# Mutating a minibinder against a Mycobacteroides abscessus DUF732 protein

The target was the DUF732 domain-containing protein from Mycobacteroides abscessus.

Target sequence: MIRSITAAVVLALAFSPKAFADALDDQFVEHLRSVGIKVADSHMLVGNTAKTVCQMSQMGYGRAILVGAVQQDYPEYSDQTAGRFVSVAINNYCPS

Starting binder: SDEKRFADLMWYIFRAINNSPTSTLAKELEKFKERVSQMKDLDDEFKKAAQKAISMIEAKIESS

Here is the predicted structure of the unmutated complex.
Amino acid sequence: MIRSITAAVVLALAFSPKAFADALDDQFVEHLRSVGIKVADSHMLVGNTAKTVCQMSQMGYGRAILVGAVQQDYPEYSDQTAGRFVSVAINNYCPS
Amino acid sequence: SDEKRFADLMWYIFRAINNSPTSTLAKELEKFKERVSQMKDLDDEFKKAAQKAISMIEAKIESS
């Protein structure tokens, strides 16, 4: 039901780098909401926090540091919610 | 501790790289360099991490 729409969006955005970057942030926000995380900030700003999580993770910073850093940007997130944010951010923005 | 202070500084600078207009990044880079220079007894891994962040900012400024 939903996967064909996602695939079509990805293909349509392969021709525009800006539209592709915007779609990644939109896809990330949808992923956050699917795991129960409230997103009230702009999609670009929340995506930038997630990119920062990935950058710090690739430098070897541990999960506890990353959770605390996310909570500096979003102090309303519980430890559990910020931990989910970290996992989703790494999944969506870190190169494999 | 110095490790936590450094992690906070790295978070700050990556947030600046991701959120700031290029016109302000040179100022943010100079502030970052000054703060790093004030941290005594930084081990080599932290120094390497700071230099990598500096290189990323410089590359972003030059690509603008």

Every structure and outcome here was predicted by computation, and none was measured in an assay.

## Asn18 to Leu

As a variant of the starting design, Asn18 to Leu was predicted to be a far weaker binder. Asn18, on the binder's first helix, had hydrogen-bonded to the target's Thr52 and Gln55, and met its Asn48 through packing and a backbone hydrogen bond. Leucine's side chain cannot form hydrogen bonds, but the mutant could not be placed reliably on the target, so the cause remained uncertain.

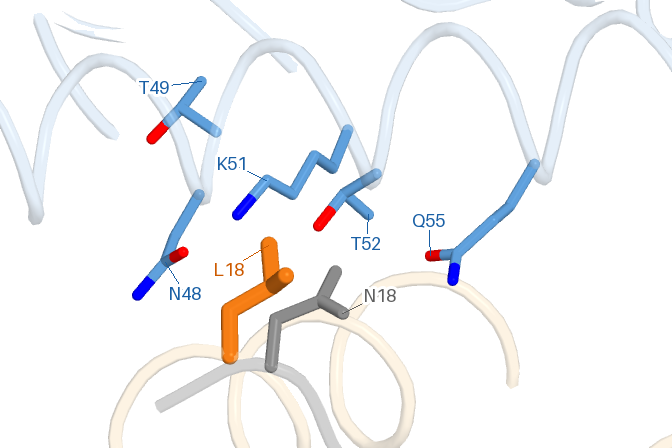
Asn18 (gray) to Leu (orange), overlaid on the earlier pose, with target Asn48, Thr49, Lys51, Thr52 and Gln55 in blue. These views use one predicted model apiece and draw its polar contacts as dashes; the description keeps to bonds found in a majority of the models.

## Ile17 to Leu

The binder was altered by Ile17 to Leu, and its predicted grip tightened greatly. Ile17, on the first helix, had made no lasting contact with the target, and leucine only grazed target Gln55. Elsewhere, binder Met10 gained packing against target Tyr61, while binder Trp11 lost it with target Asp73. Leucine suits a helix better than the beta-branched isoleucine, so the benefit may have been structural. Leu17 was carried forward.

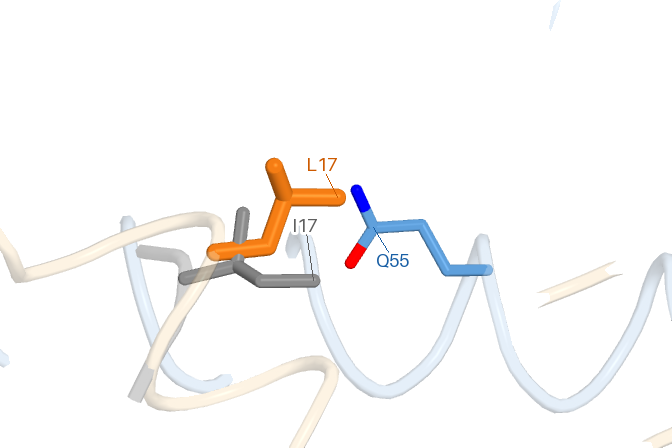
Ile17 to Leu, with target Gln55.

## Asn18 to Leu, alongside Leu17

Asn18 to Leu was assessed on the new best design so far, and the verdict was a large predicted loss. Asn18 had still rested against target Asn48 and hydrogen-bonded to Thr52 and Gln55. Again, no trustworthy complex emerged to show what leucine did in its place.

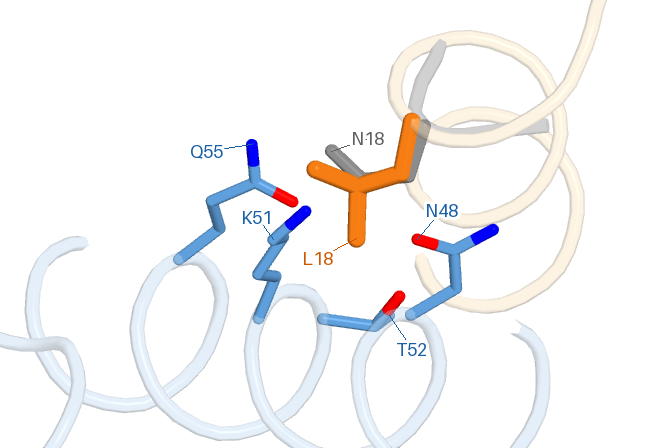
Asn18 to Leu, overlaid on the earlier pose, with target Asn48, Lys51, Thr52 and Gln55.

## Asp8 to Ser

The Asp8 to Ser mutant was dropped, as it was predicted to bind far worse. Both side chains hydrogen-bonded from the first helix to target Gln72, but the binder shifted. Its Phe6 and Ala7 left target Tyr61 for Ile65 and Gly68 respectively, its Trp11 picked up target Gln72, and its Met10 lost target Met56. Preserving one hydrogen bond did not preserve the surrounding interface.

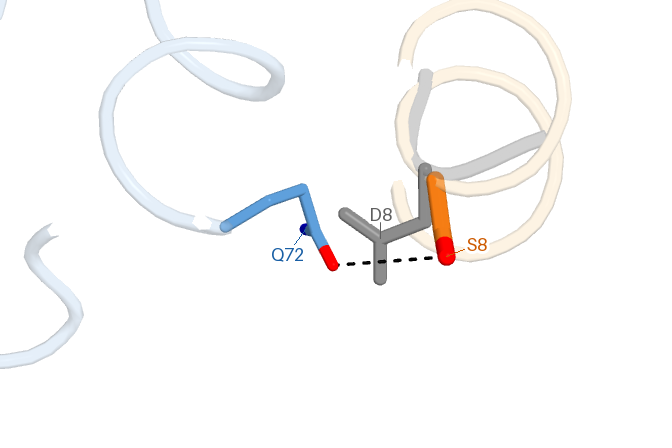
Asp8 to Ser, with the old binder overlaid on the new pose and target Gln72 shown.

## Arg15 to Lys

As a variant of the best design so far, Arg15 to Lys was a stronger binder in the prediction. On the first helix, lysine kept arginine's salt bridge to target Asp73 and its packing against Thr52, and added a hydrogen bond to Thr49. Binder Trp11 regained target Val70 and Asp73, and binder Asn18 recovered its backbone hydrogen bond to target Asn48. Removing arginine's bulky tip may have let these neighbours settle. Lys15 was kept.

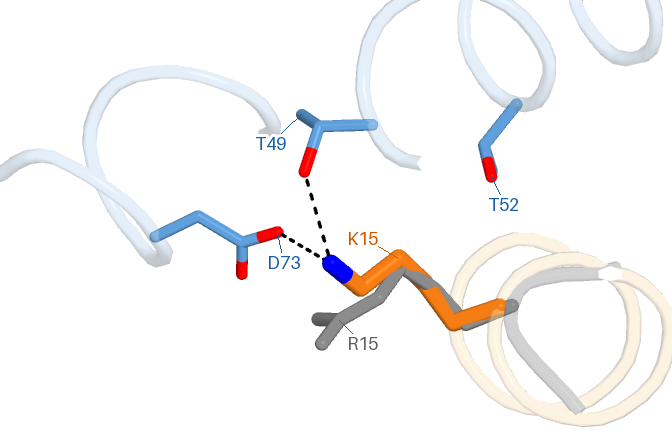
Arg15 to Lys, with target Thr49, Thr52 and Asp73.

## Met10 to Phe

Changing Met10 to Phe loosened the binder's modelled grip. Both residues lay against target Met56, Met59 and Tyr61 from the first helix. Binder Glu3 gained contact with target Tyr61, but binder Lys52 lost target Met59. A rigid ring probably fitted this hydrophobic patch less comfortably than flexible methionine, and Met10 stayed.

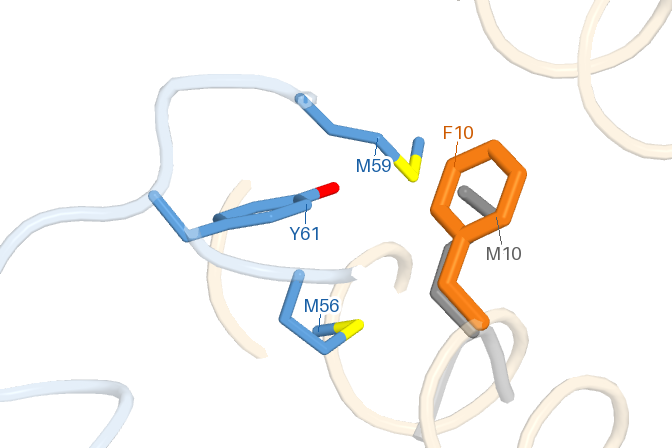
Met10 to Phe, with target Met56, Met59 and Tyr61.

## Asp8 to His

For Asp8 to His, the computed verdict was a large loss. Asp8 now only brushed target Gln72, and the mutant had no dependable placement. Histidine, like serine, removed a negative charge, which may have mattered more than that faint contact.

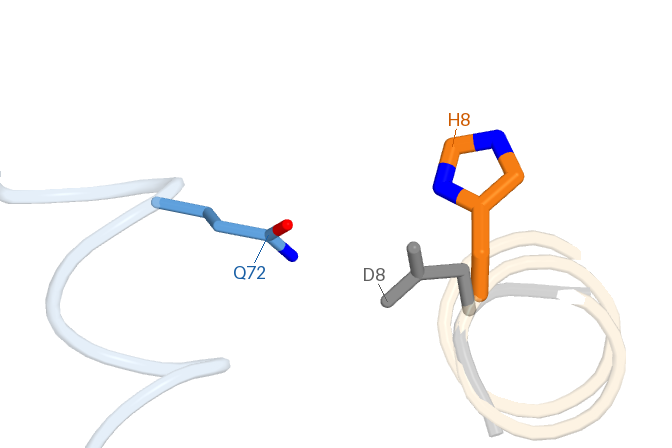
Asp8 to His, overlaid on the earlier pose, with target Gln72.

## Ala53 to Ser

The Ala53 to Ser mutant was discarded, with far worse predicted binding. Ala53, on the third helix, had lightly touched target Met59, whereas serine held no stable contact. Binder Lys52 also lost target Met59, and binder Trp11 lost target Asp73. Serine is more polar and less favourable in helices, so it may have unsettled this part of the fold.

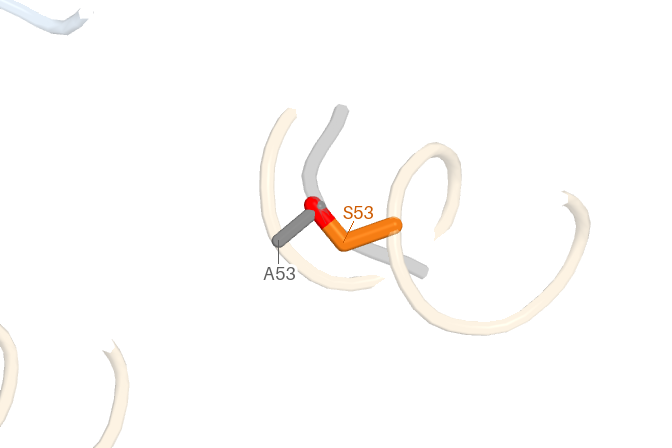
Ala53 to Ser, with no target residue near enough to draw.

## Leu17 to Val

Compared with the best design so far, Leu17 to Val was expected to be a much weaker binder. Valine gave up leucine's light touch on target Gln55, and binder Lys52 came away from target Met59. Valine and isoleucine both branch at the beta carbon and both fared much worse than leucine, suggesting that shape mattered here beyond hydrophobicity.

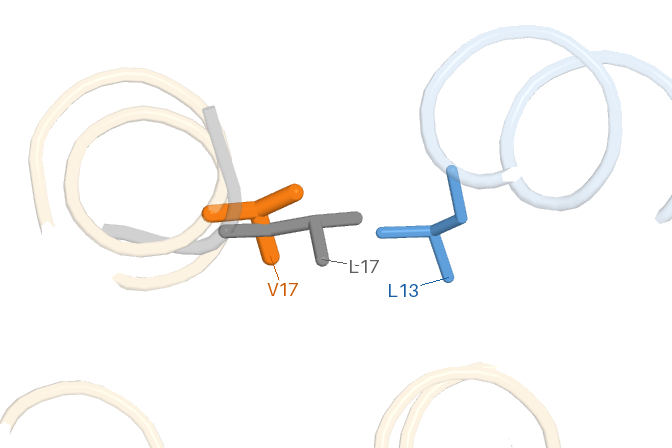
Leu17 to Val, with the old binder overlaid on the new pose and target Leu13 shown.

## Phe14 to Trp

The binder was altered by Phe14 to Trp, which sharply loosened its predicted hold. Phe14, on the first helix, had nestled against target Gln55, Met56 and Met59. The larger indole may not have fitted there, although the mutant's position was too uncertain to confirm this.

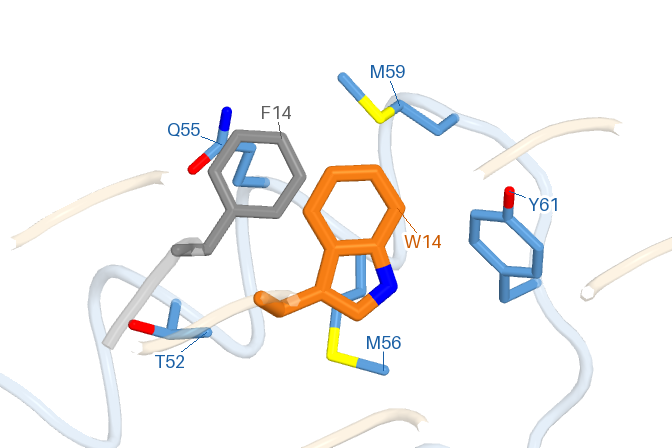
Phe14 to Trp, with target Thr52, Gln55, Met56, Met59 and Tyr61.

## Phe46 to Gln

Phe46 to Gln was evaluated, and the verdict was a predicted gain. Neither residue at this third-helix position kept any contact with the target, so the interface did not explain the result. An effect on the binder's own fold was possible. Gln46 joined Leu17 and Lys15 in the best design so far.

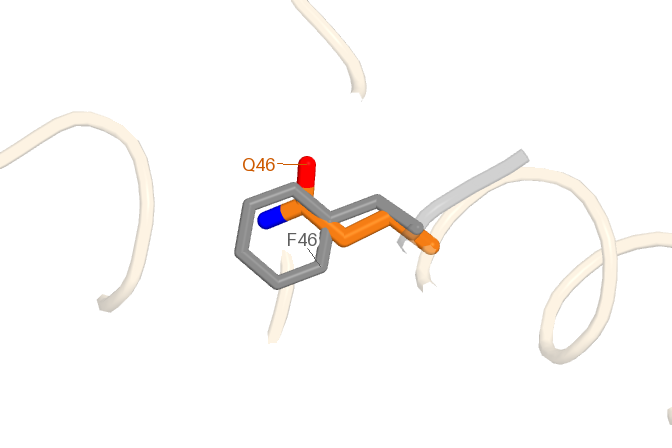
Phe46 to Gln, with no target residue near enough to draw.

## Met10 to Ala

The Met10 to Ala mutant was rejected, being predicted to bind far worse. Methionine had covered target Met56, Met59 and Tyr61, while alanine scarcely reached Met56 and Tyr61. Binder Phe14 lost target Met56 as well. Taken with the phenylalanine result, this suggested that the patch needed a side chain both long and pliable.

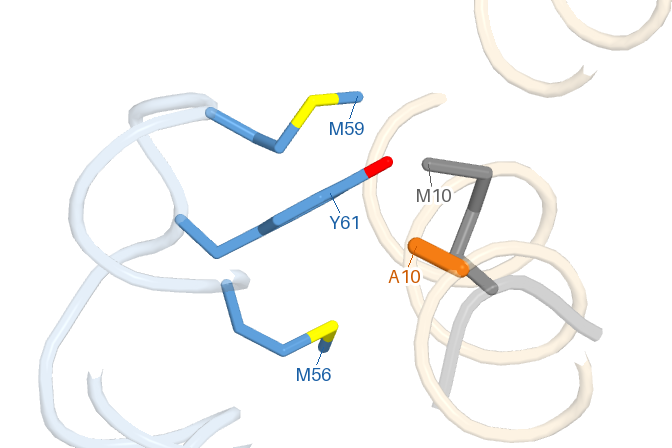
Met10 to Ala, with target Met56, Met59 and Tyr61.

## Phe14 to His

As a variant of the best design so far, Phe14 to His was computed to be a far weaker binder. No reliable arrangement replaced phenylalanine's packing against target Gln55, Met56 and Met59. A smaller, polar ring is plausibly a poor partner for methionines. Since tryptophan also fared badly, an aromatic ring alone seemed insufficient.

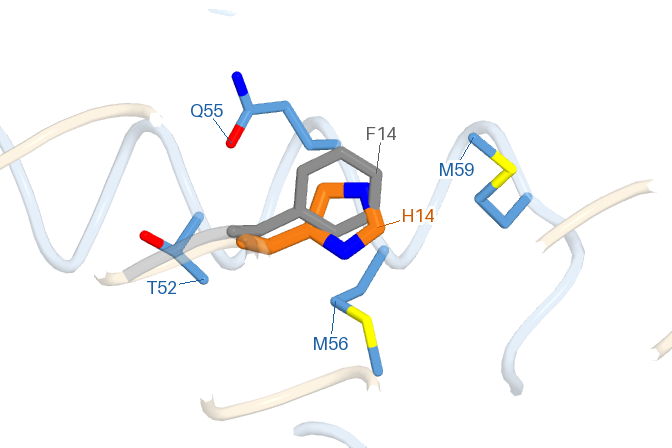
Phe14 to His, overlaid on the earlier pose, with target Thr52, Gln55, Met56 and Met59.

## Lys15 to Ala

Changing Lys15 to Ala left the predicted grip about as it was. Alanine lost the salt bridge to target Asp73 and the hydrogen bond to Thr49, and merely skimmed Thr52. Those polar bonds apparently added little net benefit, as is common where water competes for them. This fitted the idea that lysine had helped by replacing arginine's bulk. With nothing gained, Lys15 stayed.

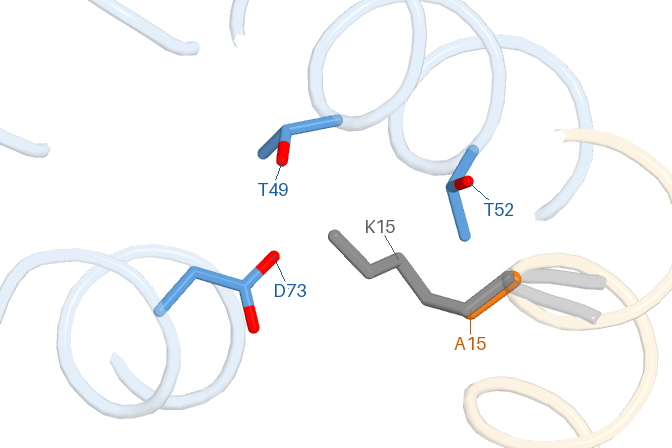
Lys15 to Ala, with target Thr49, Thr52 and Asp73.

## Asp8 to Arg

Asp8 to Arg received the verdict of a large predicted loss. Both residues made only glancing contact with target Gln72, so the contacts offered no explanation. Reversing the charge may have upset the electrostatics within the binder or between the proteins.

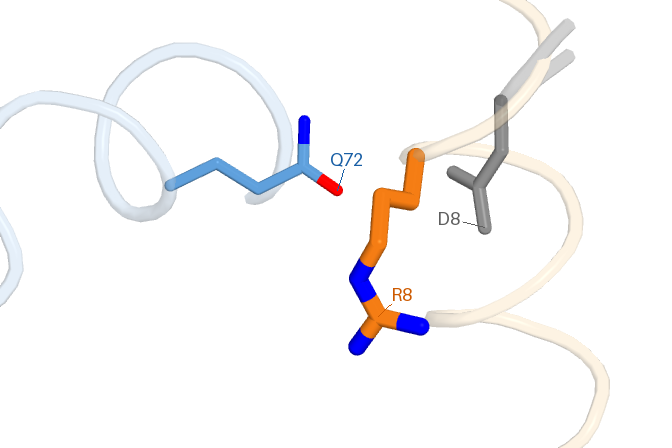
Asp8 to Arg, with target Gln72.

## Asn18 to Leu, alongside Lys15, Leu17 and Gln46

The Asn18 to Leu mutant brought no clear gain or loss in predicted binding this time. Leucine lost the hydrogen bonds to target Thr52 and Gln55, but kept the packing and backbone bond with Asn48 and reached Lys51. Binder Lys15 gained packing with target Thr49, and the binder's own Met56 with target Gln55, while binder Asn19 stopped packing against target Asn48.

The new contacts may have offset the lost ones, and the mutation's cost evidently depended on the rest of the sequence. Asn18 was retained.

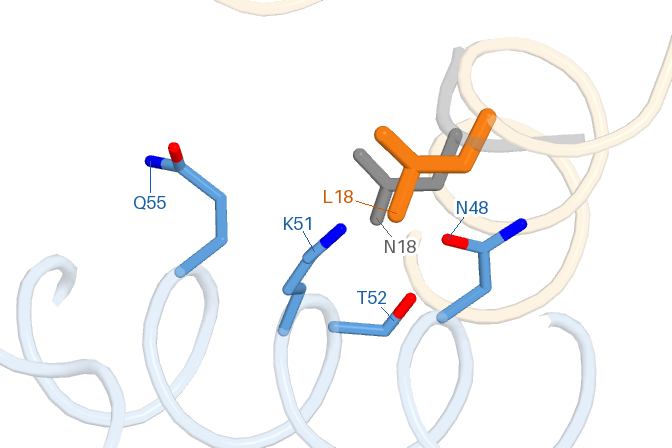
Asn18 to Leu, with target Asn48, Lys51, Thr52 and Gln55.

## Asn19 to Phe

Set against the best design so far, Asn19 to Phe was a far weaker binder in the prediction. Asn19, late in the first helix, had both packed against and hydrogen-bonded to target Asn48. Phenylalanine kept the packing and added target Leu45, but lost the bond. The extra hydrophobic contact apparently could not replace that polar pairing.

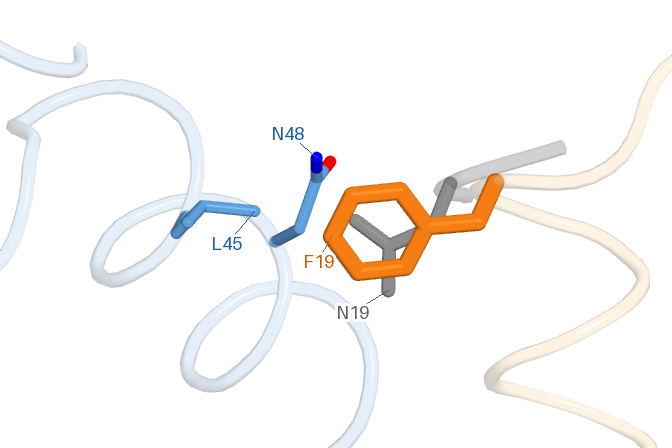
Asn19 to Phe, with target Leu45 and Asn48.

## Asp8 to His, with Gln46 in place

The binder was again altered by Asp8 to His, and its modelled grip loosened greatly. Histidine formed a hydrogen bond to target Gln72, which aspartate had only brushed, so the contacts did not account for the loss. Every replacement for Asp8 had removed its negative charge, a plausible common cause.

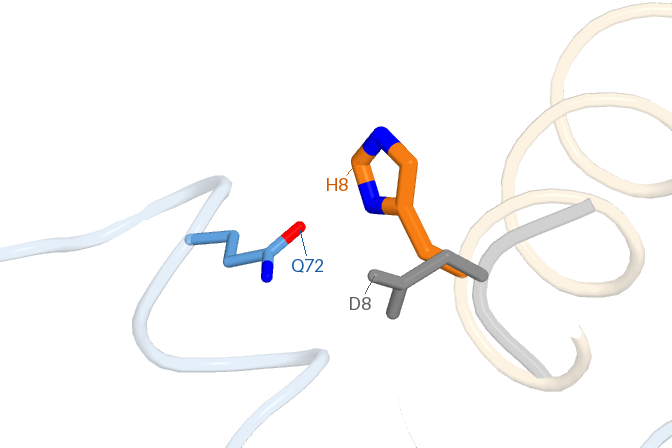
Asp8 to His, with target Gln72.

## The final design

The best design overall carried Arg15 to Lys, Ile17 to Leu and Phe46 to Gln. It was predicted to bind far better than the starting design, with a confidently modelled interface.

Final binder: SDEKRFADLMWYIFKALNNSPTSTLAKELEKFKERVSQMKDLDDEQKKAAQKAISMIEAKIESS

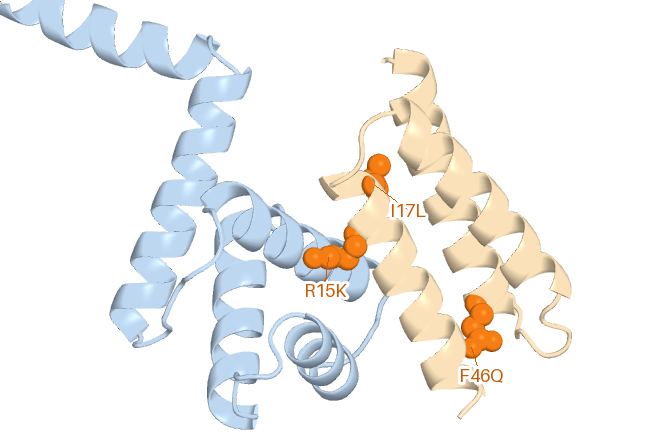
The final complex, with the target pale blue, the binder pale orange and the side chains changed from the start as orange spheres.

## What this target wants from a binder

The predictions favoured a first helix with a closely fitted hydrophobic face. Flexible Met10 and the nonpolar ring of Phe14 covered the target's Met56 and Met59, and both larger and smaller replacements fared worse. Binder Trp11 spanned target Thr49, Thr52, Val53, Met56, Ala69, Val70 and Asp73, binder Ala7 met target Tyr61, and binder Lys52 reached target Met59 from the third helix. These three were never mutated, so their preferences went untested.

Near target Asn48, the predictions favoured asparagine at binder position 19 over phenylalanine. Asparagine was also the safer choice at 18, where leucine was tolerated in only one background. At binder position 15, lysine was preferred to arginine, but alanine served about as well as lysine.

Binder residues with little or no target contact mattered too: the predictions favoured aspartate at 8, leucine at 17, glutamine at 46 and alanine at 53. They argued against removing the charge at 8, placing a beta-branched residue at 17 or putting serine at 53.